Nanobody variants against a DUF465 domain protein

A tryptophan stands out on the helical surface that this nanobody is modelled against, its broad ring set among aliphatic and charged side chains. The target is a DUF465 domain-containing protein from an Alphaproteobacteria bacterium.

Target sequence: MNAEREHKHLAQTDRHIAELKKDIARQWQIIEELSMGGQPLHEAISMLRLLKDHLRIMERHRQSILDELRSDRA

Starting nanobody: QVQLAESGGGLVQAGGSLRLSCAASGRTDGLIQEGWFRQAPGKERDFVAGIYVLSGSTYYADSVKGRFTITRDNYKNTLYLQMDSLKPEDTAVYYCKGEAIDLGSPTSSDVWGQGTLVTVSS

All structures and outcomes here are predictions, with no affinity measurements behind them. Residues are numbered sequentially along each chain, not by an antibody scheme.

At the start, the binder's CDR1 loop meets target Ile31 and Ser35, while CDR2 lies against target Gln29, Glu32, Ser35 and Met36. CDR3 reaches the target's tryptophan, Trp28, along with Ser35 and a stretch from His42 to Lys52. Every swap is made in the binder, on the best design so far, called the parent sequence.

Variant 1. Swapping Ile32 to Asp in CDR1 makes the modelled interface deteriorate sharply. The isoleucine rests against target Ile31, whereas the aspartate variant cannot be placed reliably on the target. A likely reason is that a charged carboxylate is costly to bury against a hydrocarbon side chain. Binder Ile32 stays.

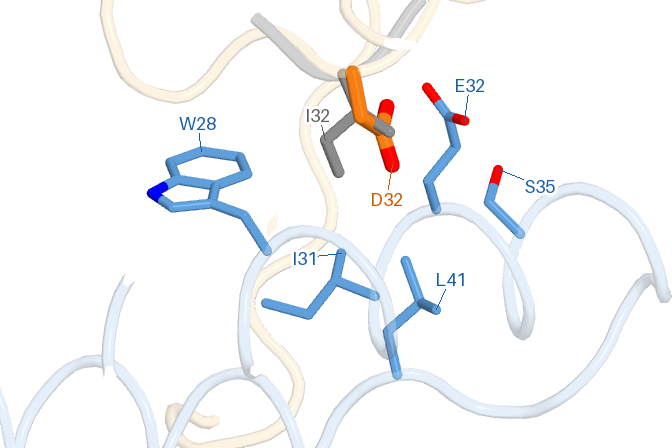
Ile32 to Asp, laid onto the parent's pose, with the old side chain gray, the new one orange and target residues including Trp28, Ile31 and Ser35 blue. Each close-up shows one of several predicted models, with close polar atoms joined by dashes; the discussion ignores those that don't recur across predictions.

Variant 2. With Ile101 to Thr in CDR3, the modelled interface deteriorates severely. Binder Ile101 nestles against target Trp28 and Ile45, and no dependable arrangement emerges with threonine. Threonine keeps the branched shape but is smaller and carries a hydroxyl, so it probably fills this nonpolar patch poorly. The swap is dropped.

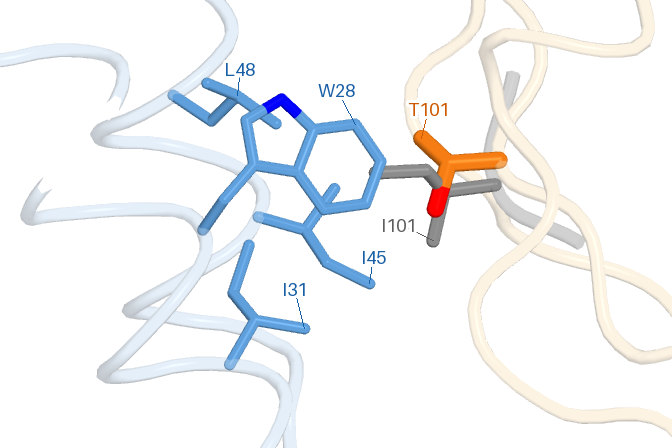
Ile101 to Thr, overlaid on the parent's pose beside target Trp28, Ile31, Ile45 and Leu48.

Variant 3. Gly30 to Asp in CDR1 comes together with Ser108 to Phe in CDR3, and the modelled interface deteriorates greatly. Binder Gly30 only grazes target Trp28, and binder Ser108 skims target Leu41 and Ile45. The variant's placement is uncertain. Either the added charge or the bulky ring could be responsible, and neither is kept.

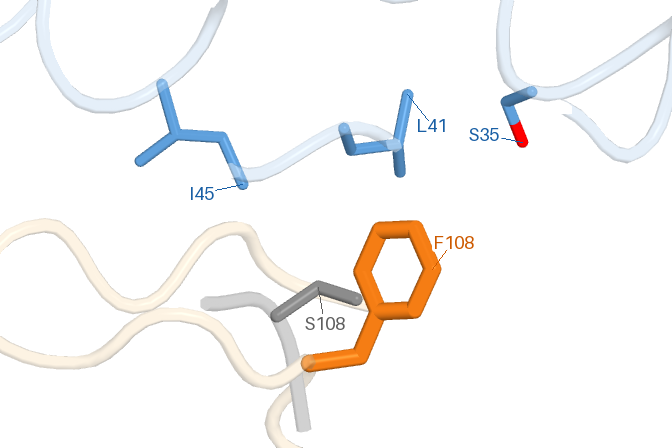
Ser108 to Phe, shown with target Ser35, Leu41 and Ile45.

Variant 4. Leu54 to Tyr in CDR2 probably makes the modelled interface deteriorate. The leucine lies against target Gln29, and its backbone forms a hydrogen bond to target Glu32. With tyrosine, the model settles on no clear binding position. The larger, stiffer ring may be hard to fit while preserving that bond. The parent sequence stands.

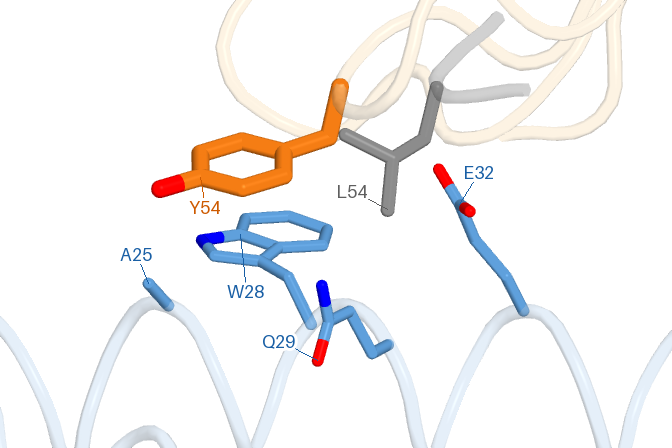
Leu54 to Tyr near target Ala25, Trp28, Gln29 and Glu32.

Variant 5. Tyr52 to Phe, also in CDR2, causes a large deterioration of the modelled interface. The tyrosine spreads across target Glu32, Ser35 and Met36, while the variant has no trustworthy placement. Only a hydroxyl is removed, which suggests that it matters on this partly polar surface, although no specific hydrogen bond is assigned to it. Tyrosine is retained.

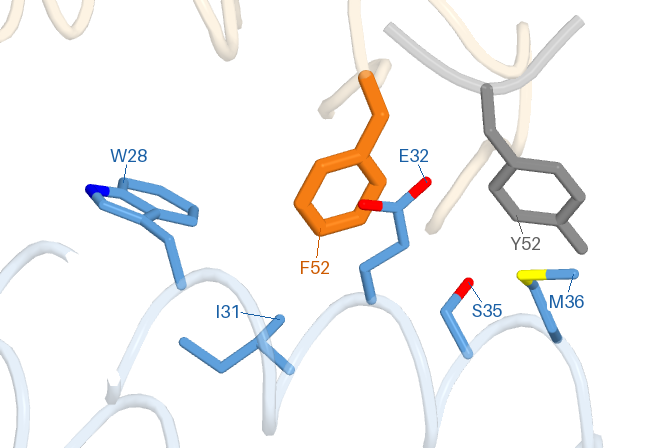
Tyr52 to Phe among target residues including Glu32, Ser35 and Met36.

Variant 6. After Ser55 to Arg in CDR2, the modelled interface deteriorates. The serine hydrogen-bonds to target Glu32 through both backbone and side chain, and the arginine variant finds no convincing fit. Arginine could in principle pair with glutamate, but a short hydroxyl side chain seems to suit the geometry better than a long, charged one. Serine stays.

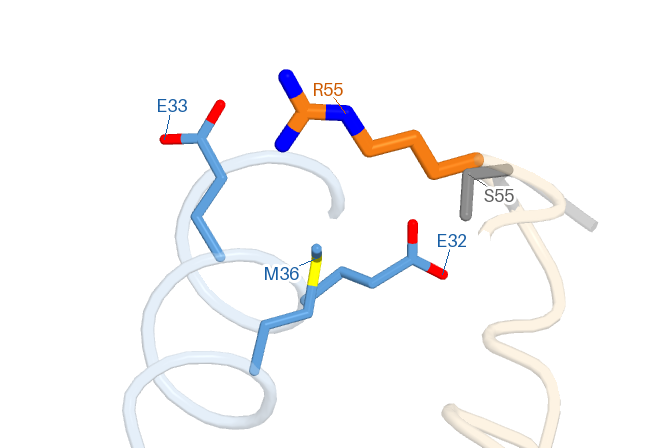
Ser55 to Arg alongside target Glu32, Glu33 and Met36.

Variant 7. With Val53 to Leu in CDR2, the modelled interface improves. Both side chains only brush target Glu32, so their direct contacts do not explain the gain. Leucine may help the loop present its neighbours, binder Tyr52 and Leu54. This variant becomes the parent sequence.

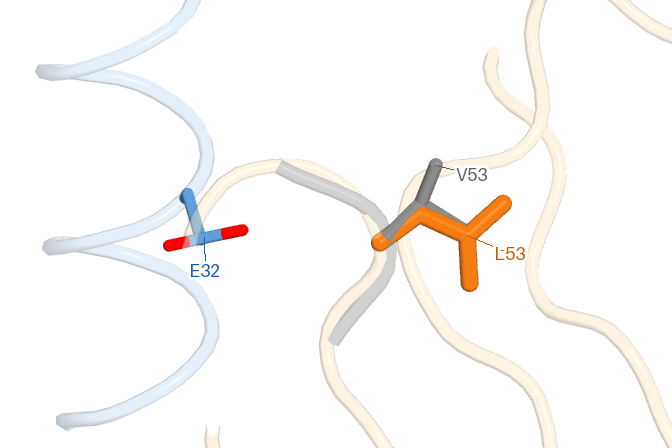
Val53 to Leu next to target Glu32.

Variant 8. Leu31 to Ile in CDR1 leaves the modelled interface essentially unchanged. Neither residue keeps up a contact with the target, and exchanging one nonpolar isomer for another away from the interface plausibly alters little. The parent sequence keeps Leu31.

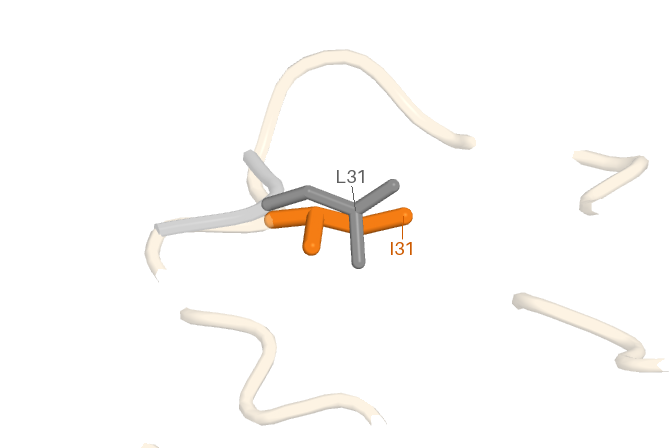
Leu31 to Ile, with no target residue near enough to be drawn.

Variant 9. When Tyr52 to Phe and Leu54 to Tyr are combined, the modelled interface deteriorates steeply. In the parent, binder Tyr52 covers target Glu32, Ser35 and Met36. Binder Leu54 now leans on target Trp28 as well as Gln29, with its backbone still bonded to Glu32. The double variant cannot be positioned with confidence. Tyr52 to Phe was very damaging alone and may be enough to explain this. Both swaps are discarded.

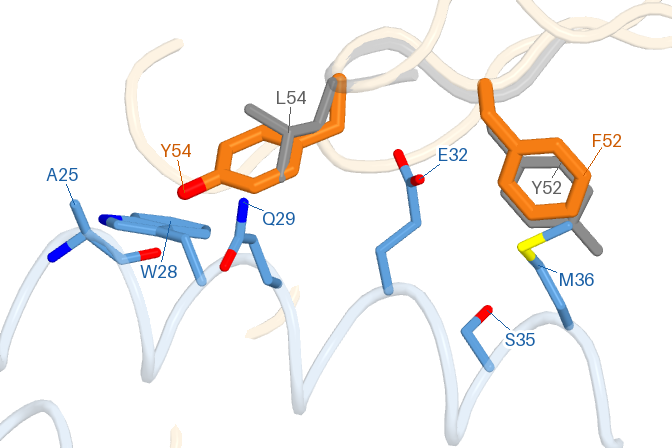
Tyr52 to Phe and Leu54 to Tyr, laid onto the parent's pose near target Trp28, Gln29, Glu32, Ser35 and Met36.

Variant 10. Ile101 to Ser in CDR3 makes the modelled interface deteriorate drastically. Packing against target Trp28 and Ile45 gives way to an ill-defined complex. Serine is even smaller than threonine and presumably offers too little nonpolar surface to cover those side chains. Isoleucine remains.

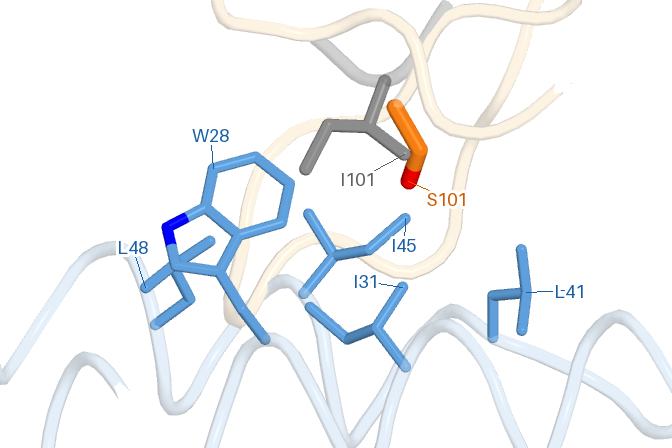
Ile101 to Ser, superimposed on the parent's pose with target Trp28, Ile31, Leu41, Ile45 and Leu48.

Variant 11. Swapping Pro106 to Ala in CDR3 improves the modelled interface. Alanine does what proline does in the parent, sitting against target His42, Ile45 and Ser46 with a backbone hydrogen bond to His42. The unchanged contacts leave the gain unexplained, though removing the proline ring might let the loop settle with less strain. Ala106 joins Leu53 in the parent sequence.

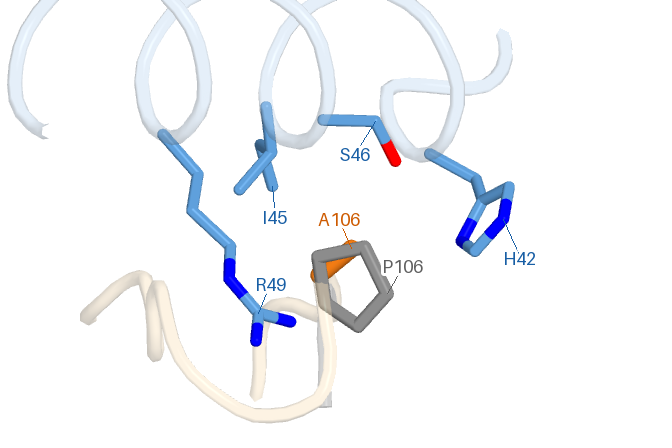
Pro106 to Ala beside target His42, Ile45, Ser46 and Arg49.

Variant 12. With Asp102 to Ile in CDR3, the modelled interface deteriorates sharply. The aspartate has only a glancing contact with target Ile45, too little to explain why the variant lacks a reliable placement. It lies between binder Ile101 and Leu103, so it may shape that part of the loop or provide a polar face to water. The swap is not kept.

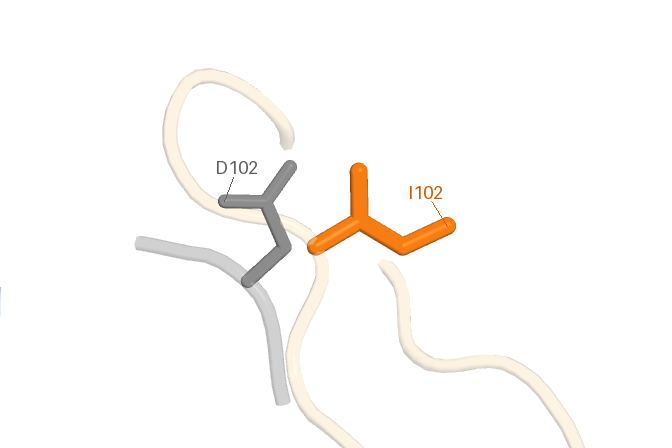
Asp102 to Ile, laid onto the parent's pose, with no target residue within drawing range.

Variant 13. Gly30 to Leu in CDR1 is paired with Gly104 to Ala in CDR3, and the modelled interface improves. Binder position 30 still only grazes target Trp28, and position 104 keeps its backbone hydrogen bond to target Arg49. Elsewhere, binder Ile32 loses a contact it has with target Trp28 in the parent. None of this accounts for the gain. Replacing glycines may steady the loops, but neither swap can be credited separately. Both enter the parent sequence.

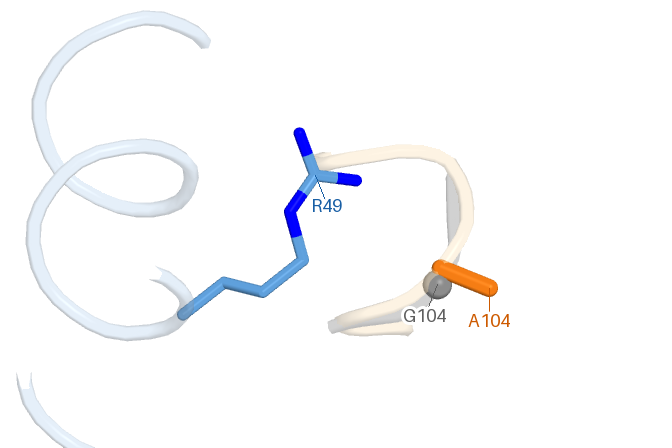
Gly104 to Ala, shown with target Arg49.

Variant 14. Ile101 to Ser is repeated on the new parent, and the modelled interface again deteriorates severely. Isoleucine now contacts target Ile31 in addition to Trp28 and Ile45, whereas serine leaves the binder's position unresolved. The gains elsewhere apparently cannot make up for this hydrophobic packing. The parent sequence is retained.

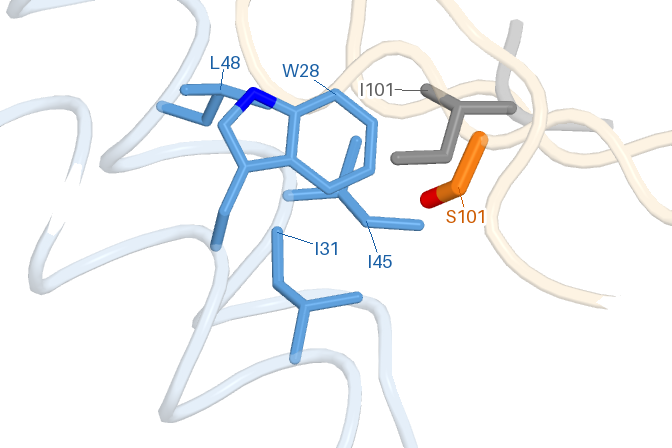
Ile101 to Ser, overlaid on the parent's pose among target Trp28, Ile31, Ile45 and Leu48.

Variant 15. After Ser57 to Arg in CDR2, the modelled interface holds about level. Serine hardly reaches target Met36, while the longer arginine lies against it. The added contact brings no clear benefit, perhaps because restraining a flexible side chain offsets it. Ser57 stays in the parent sequence.

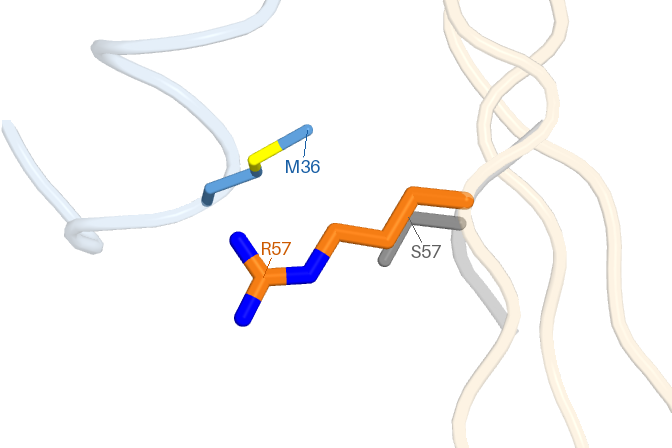
Ser57 to Arg next to target Met36.

Variant 16. Ile101 to Asp brings a large deterioration of the modelled interface. In place of isoleucine's contacts with target Trp28, Ile31 and Ile45, there is no well-defined arrangement. Aspartate probably fails on two counts, removing hydrophobic surface and pointing a charge at nonpolar side chains. It is set aside.

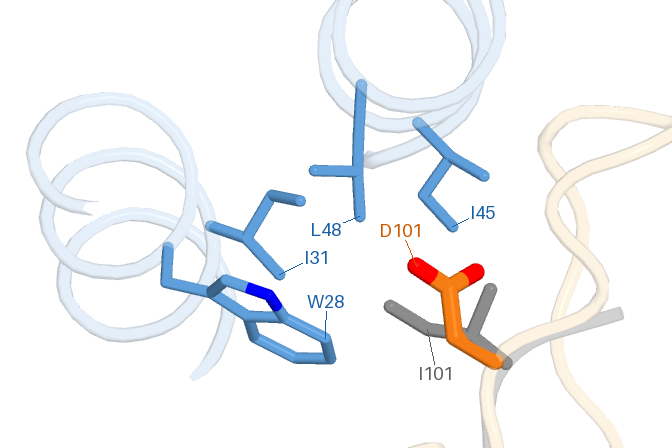
Ile101 to Asp, placed on the parent's pose with target Trp28, Ile31, Ile45 and Leu48.

Variant 17. With Ile101 to Tyr, the modelled interface deteriorates greatly. Isoleucine fits against target Trp28, Ile31 and Ile45, but the tyrosine variant yields no credible fit. Taken with threonine, serine and aspartate, this suggests that bulk alone is insufficient and that the patch prefers a compact aliphatic group. The parent sequence stands.

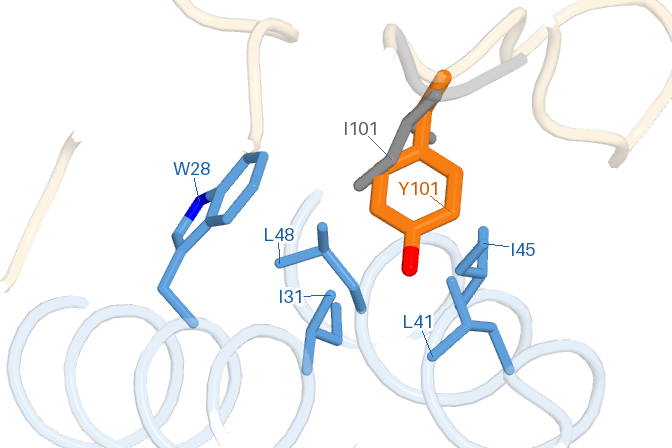
Ile101 to Tyr, laid onto the parent's pose near target Trp28, Ile31, Leu41, Ile45 and Leu48.

Variant 18. Tyr52 to Gln in CDR2 makes the modelled interface deteriorate steeply. Glutamine still touches target Glu32 and Met36 but loses tyrosine's contact with Ser35, while binder Ile32 regains its contact with target Trp28. Since phenylalanine also fares badly, the position seems to need the ring and the polar tip together. The swap is dropped.

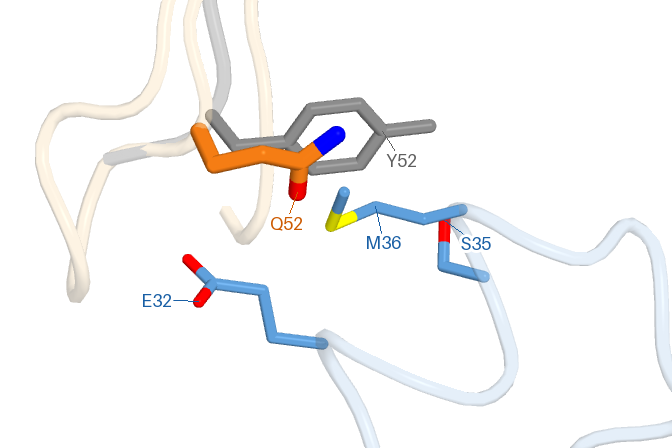
Tyr52 to Gln beside target Glu32, Ser35 and Met36.

The best design overall is variant 13, which carries Gly30 to Leu, Val53 to Leu, Gly104 to Ala and Pro106 to Ala. Its modelled interface improves greatly over the start, although confidence in that interface is only moderate.

Final nanobody: QVQLAESGGGLVQAGGSLRLSCAASGRTDLLIQEGWFRQAPGKERDFVAGIYLLSGSTYYADSVKGRFTITRDNYKNTLYLQMDSLKPEDTAVYYCKGEAIDLASATSSDVWGQGTLVTVSS

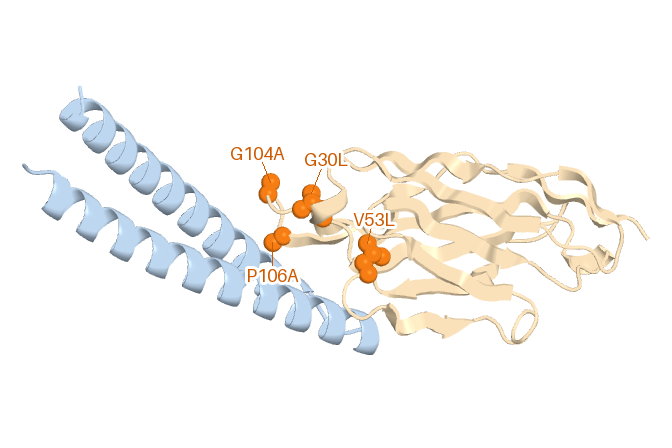
The whole final complex, with the target pale blue, the binder pale orange and the side chains that differ from the start as orange spheres.

Against this target, the predictions favor aliphatic packing flanked by hydrogen bonds. Binder Ile101 covers target Trp28, Ile31 and Ile45, and binder Ile32 adds to the packing on target Ile31. In CDR2, they favor tyrosine at 52 across target Glu32, Ser35 and Met36, a small hydrogen-bonding serine at 55 for target Glu32, and probably leucine at 54. Binder Gln33 and Glu99 bond to target Ser35, and binder Leu103 lies along target Leu48, Arg49 and Lys52, though no variant tests these positions.

The predicted gains come from nonpolar swaps around that core: leucine at binder position 53, alanine at 106, and leucine at 30 together with alanine at 104. The predictions disfavor polar, charged or aromatic replacements for binder Ile101, aspartate at 32, arginine at 55, isoleucine in place of Asp102, the pairing of Asp30 with Phe108, and the loss of either the ring or the hydroxyl of Tyr52.